The target is an ISAzo13 family transposase from Actinomycetes, possibly a single domain of it. The binder, an antibody Fv, covers a site formed by the target's N-terminus, several helices and a glycine-flanked loop. The structures and binding effects described here are all calculated, and none has been measured.

Target sequence: MAIGADVESSLRAKFEAVLPHLDERSARLVLAGEARALGHGGIAAVARASGASRSRVQQGVAELDSGEKPLGRVRRTGGGRKPGR

Starting Fv: VH: QVQLVQSGAEVKKPGSSVKVSCKASGGTLNSYQFSWVRQAPGQGLEWMGGIILVYDKANYAQKFQGRVTITADESTSTAYMELSSLRSEDTAVYYCARFSLGADPDNPGTYTLTVIWGQGTTVTVSS VL: QSALTQPASVSASPGQSITISCTGTSSNIGSSDFVSWYQQHPGKAPKLLIFDVSNRPSGVSHRFSGSKSGNTASLTISGLQAEDEADYYCASDTDNHEFVFGTGTKVTVL

Numbering is sequential along the heavy chain (HC) and light chain (LC), and residues without either label belong to the target. Initially, CDR-H2 lies against Met1, Val7 and Leu38, while CDR-H3 reaches Ile43, Val61 and Ala62. Both chains meet His40, and salt bridges join HC Lys57 to Asp6 and LC Asp33 to Arg54. Each round modifies the parent, the best design so far.

## Round 1

HC Pro108→Ile + LC Asn28→Asp is predicted to be neutral. Neither position, in CDR-H3 and CDR-L1 respectively, makes lasting contact with the target before or after substitution.

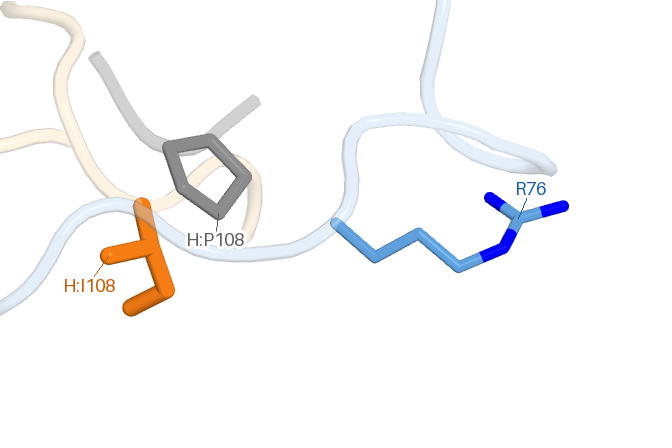
HC Pro108→Ile near Arg76, with the old side chain gray, the new one orange and target residues blue. Dashes in these pictures mark polar contacts in a single prediction; a bond that most other predictions lack is treated as absent in the text.

## Round 2

HC Ser31→Val + HC Pro108→Ile leaves the modelled interaction about the same. Valine, like serine, only grazes Arg36 and Ala37 from CDR-H1, so its greasier surface probably stays exposed. HC Ile108 again finds no partner.

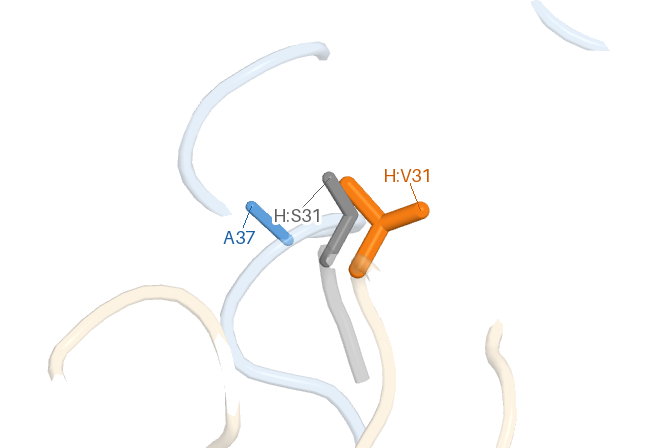
HC Ser31→Val with Ala37.

## Round 3

With HC Phe99→Tyr + HC Ala103→Pro, the modelled interface improves. Tyrosine rests against His40, which phenylalanine only brushed. Proline keeps alanine's contact with Ala62 and adds Leu64, and its ring may also stiffen CDR-H3. Either substitution could be responsible, and both enter the parent.

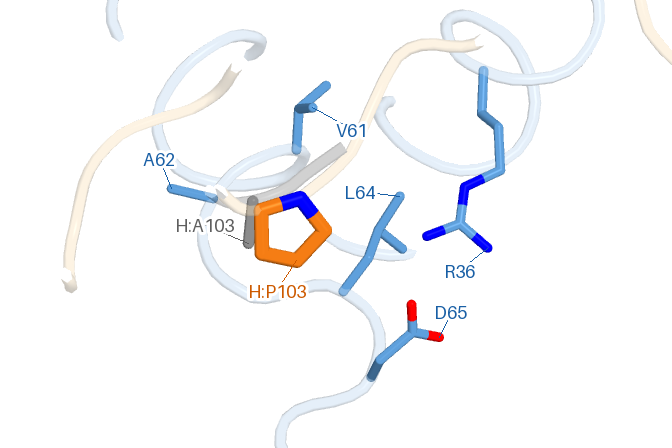
HC Ala103→Pro with Arg36, Val61, Ala62, Leu64 and Asp65.

## Round 4

HC Leu113→Trp + LC Thr94→Lys is disfavored by the calculation. Tryptophan extends leucine's His40 contact to Gly39, but LC Asp52 loses its hydrogen bond to His40, suggesting that the large ring crowds this loop. Lysine also gives up threonine's faint touch on Ala2.

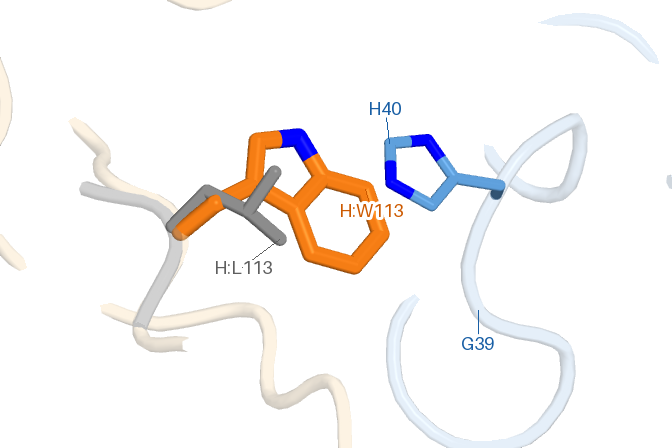
HC Leu113→Trp with Gly39 and His40, the old binder laid onto the new pose.

## Round 5

LC Ser36→Ile + LC Phe99→Leu makes no appreciable difference to predicted binding. Isoleucine meets His40 more fully than serine does, while leucine largely loses the phenyl ring's contact with Met1. The two effects may cancel.

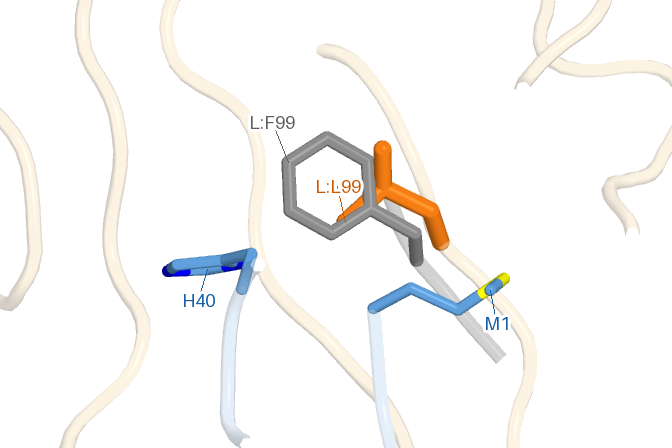
LC Phe99→Leu with Met1 and His40.

## Round 6

The calculation is indifferent to HC Ile52→Leu + LC Asp33→Phe. Leucine keeps Leu38 and trades Met1 for Ile3 and Val7, remaining among nonpolar partners. Phenylalanine lies against Arg54 without aspartate's salt bridge, which therefore appears replaceable in this setting.

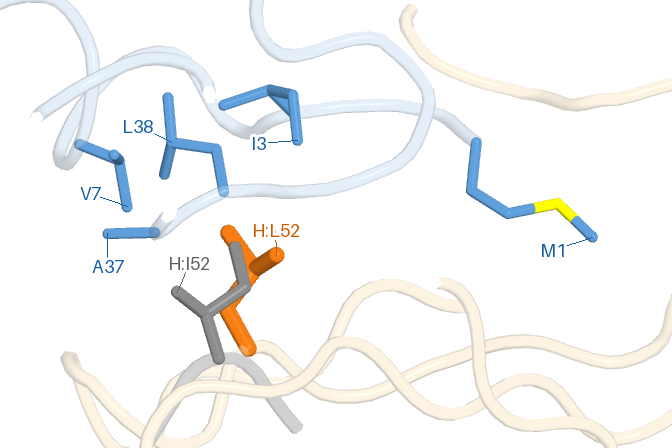
HC Ile52→Leu with Met1, Ile3, Val7, Ala37 and Leu38.

## Round 7

After HC Ser100→Asp + LC Phe34→Leu, the modelled interaction gets much stronger. HC position 100 has no stable target contact with either side chain, and leucine keeps Gly41 while losing phenylalanine's contacts with His40 and Ala44.

Meanwhile, CDR-H1 engages: HC Asn30 meets Arg36, HC Ser31 hydrogen-bonds to its backbone, and HC Tyr32 forms a backbone hydrogen bond with Ala37. The smaller leucine may let the Fv settle differently, or aspartate may be drawn toward the positive Arg36, but their contributions cannot be separated. Both are carried forward.

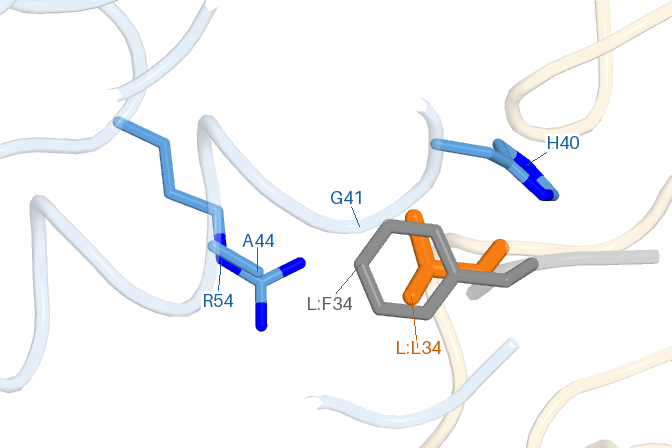
LC Phe34→Leu with His40, Gly41, Ala44 and Arg54.

## Round 8

HC Leu101→Met + LC Glu98→Ile gives a poorer predicted binder. Leucine sits among Arg36, Gly39 and Ile43, whereas methionine reaches only Gly39 and His40, and the recently gained CDR-H1 contacts disappear. Branched leucine probably fits this hollow better. LC position 98 merely skims Ala2 with either residue.

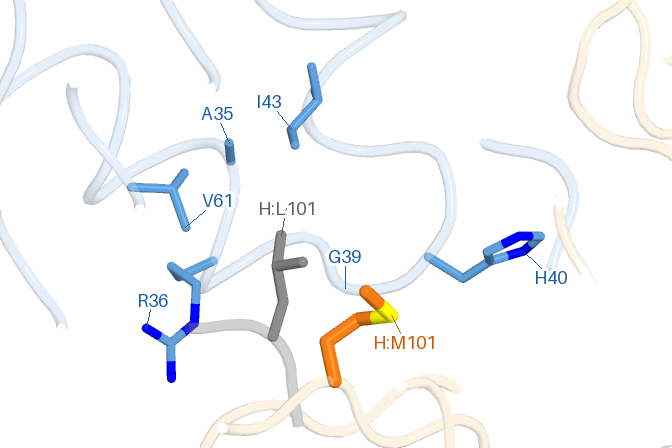
HC Leu101→Met with Ala35, Arg36, Gly39, His40, Ile43 and Val61.

## Round 9

HC Ser31→Asp + HC Ile52→Tyr + HC Leu101→Tyr + LC Asp33→Trp is predicted to be deleterious. The pose shifts, perhaps to accommodate the aromatic rings. HC Tyr52 keeps Leu38 and gains backbone hydrogen bonds to Met1 and Ile3, but HC Asp31 loses serine's bond to Arg36. HC Tyr101, like methionine before it, abandons Arg36 and Ile43. LC Trp33 exchanges the Arg54 salt bridge for contact with Ala44 and Arg48.

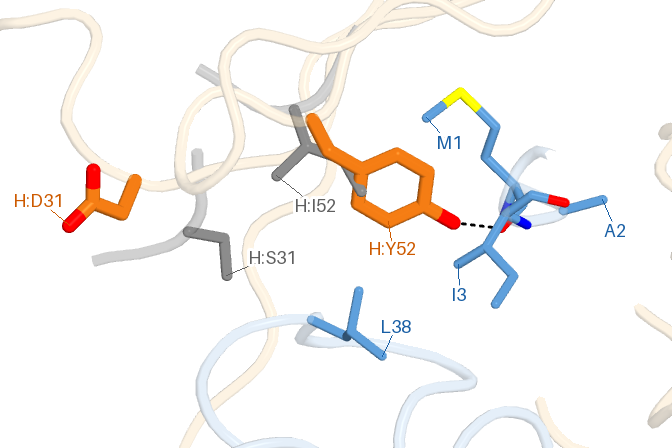
HC Ile52→Tyr + HC Ser31→Asp with Met1, Ala2, Ile3 and Leu38, the old binder laid onto the new pose.

## Round 10

With LC Ser31→Ile + LC His97→Asp, the modelled interface holds level. LC position 31 stays clear of the target. In CDR-L3, histidine touches Gly4 and hydrogen-bonds to the Ile3 backbone, while aspartate only brushes the N-terminus, so those contacts seem dispensable.

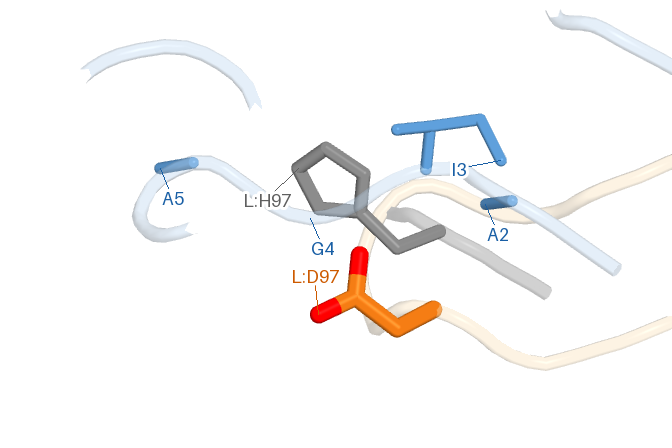
LC His97→Asp with Ala2, Ile3, Gly4 and Ala5.

## Round 11

HC Ile51→Tyr + HC Gly109→Asp + HC Thr110→Ile + LC Asp52→Val makes the modelled interaction weaker. The pose moves: HC positions 109 and 110 leave the edge of Ala62 for glancing contacts near Lys82, and LC position 52 leaves His40 for Arg85. HC position 51 still only grazes Met1. Contact with the target's probably flexible tail appears a poor exchange for the CDR-H1 bonds that are lost.

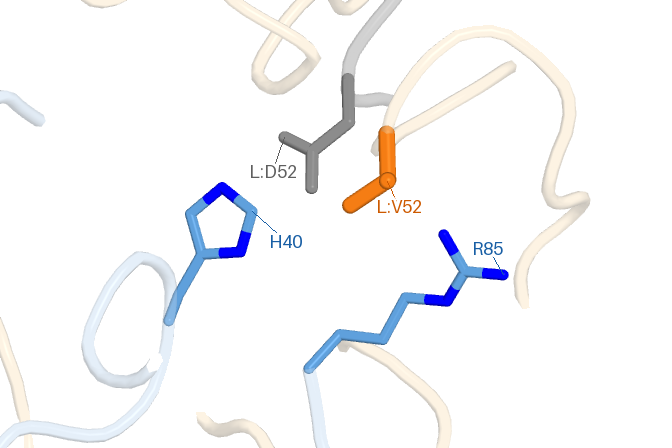
LC Asp52→Val with His40 and Arg85.

## Round 12

On HC Asn30→Ala + HC Gly50→Ala + HC Gly102→Ser + LC Asp52→Asn, the modelled interface deteriorates. HC Ala30 loses asparagine's contact with Arg36, and HC Ala50 loses glycine's faint contact with Met1. HC Ser102 still skims Arg36 and Val61, as LC Asn52 does His40. A salt bridge forms between HC Asp100 and Arg36, but the CDR-H1 bonds to Arg36 and Ala37 break. Replacing glycines may also strain the backbone.

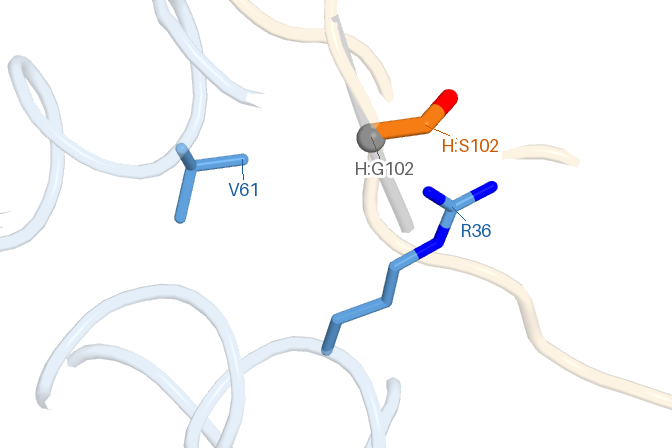
HC Gly102→Ser with Arg36 and Val61.

## Round 13

The calculation disfavors HC Pro103→Thr + LC Asp52→Asn. Threonine loses proline's contacts with Ala62 and Leu64, consistent with a preference for a compact nonpolar residue there. LC Asn52 keeps a marginal contact with His40, although removing its charge may also contribute.

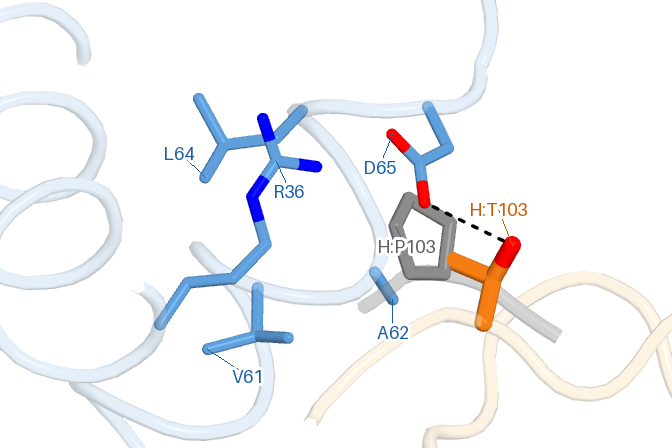
HC Pro103→Thr with Arg36, Val61, Ala62, Leu64 and Asp65.

## Round 14

HC Thr114→Lys + LC His97→Asp has a neutral predicted effect. HC position 114 stays out of contact at the base of CDR-H3. Aspartate again forfeits histidine's bond to Ile3, this time settling against Ala2.

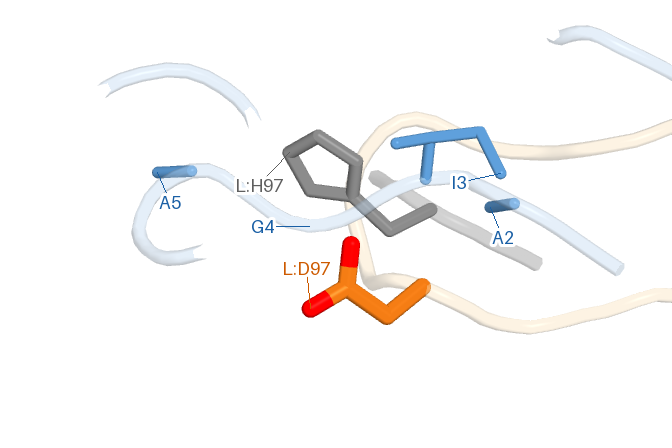
LC His97→Asp with Ala2, Ile3, Gly4 and Ala5.

## Round 15

HC Leu53→Ile + HC Leu113→Met + HC Thr114→Lys + LC His97→Asp yields a better predicted binder and becomes the parent. The last two substitutions were neutral together, which points to the first two or to the combination.

Direct contacts do not explain the gain: HC positions 53 and 114 have no steady partner, methionine touches His40 more lightly than leucine, and LC Asp97 only skirts the N-terminus. CDR-H1 rearranges, losing its bonds to Arg36 and Ala37, while HC Tyr32 leans on Arg36 and HC Gln33 hydrogen-bonds to the backbones of Met1 and Leu38.

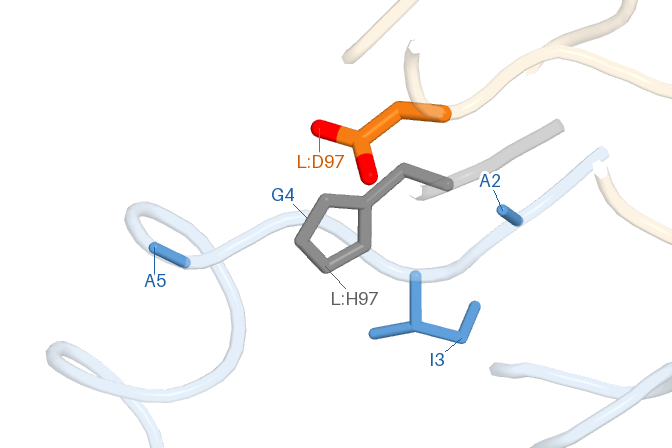
LC His97→Asp with Ala2, Ile3, Gly4 and Ala5.

## What the target asks of a binder

The best design combines the substitutions of rounds 3, 7 and 15. It is a far better predicted binder than the starting Fv, with a confidently modelled interface.

Final Fv: VH: QVQLVQSGAEVKKPGSSVKVSCKASGGTLNSYQFSWVRQAPGQGLEWMGGIIIVYDKANYAQKFQGRVTITADESTSTAYMELSSLRSEDTAVYYCARYDLGPDPDNPGTYTMKVIWGQGTTVTVSS VL: QSALTQPASVSASPGQSITISCTGTSSNIGSSDLVSWYQQHPGKAPKLLIFDVSNRPSGVSHRFSGSKSGNTASLTISGLQAEDEADYYCASDTDNDEFVFGTGTKVTVL

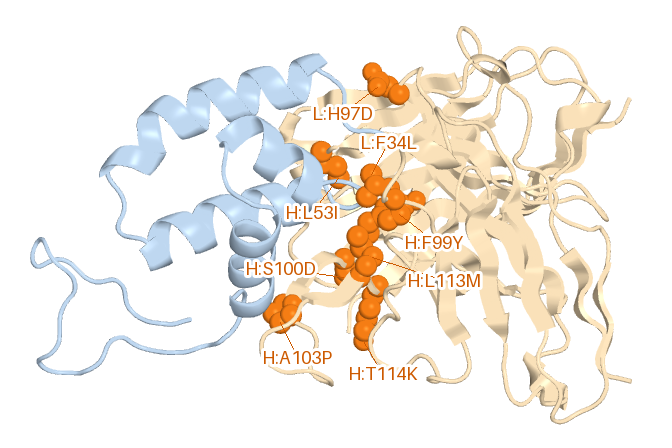
The final complex, with the target pale blue, the binder pale orange and side chains that differ from the start as orange spheres.

The predictions favor nonpolar coverage of two patches. HC Trp47, Ile52 and Tyr55 cover Met1, Val7, Leu11 and Leu38. In CDR-H3, branched HC Leu101 and aromatic HC Tyr111 share Ile43 and Val61, while compact HC Pro103 meets Ala62 and Leu64.

Between these patches, the favored design places HC Tyr99 and LC Phe99 against His40 and the smaller LC Leu34 against Gly41, with an acidic residue at HC position 100. Polar partners complete the interface: HC Gln33 for exposed backbone, LC Asp93 for His40, HC Lys57 for Asp6 and LC Asp33 for Arg54.

The calculations disfavor designs with tryptophan at HC 113, methionine or tyrosine at HC 101, threonine at HC 103, or a replacement for LC Asp52, although each was tested only alongside other substitutions. Overall, they favor a close fit around the Gly39–Gly41 loop over added bulk.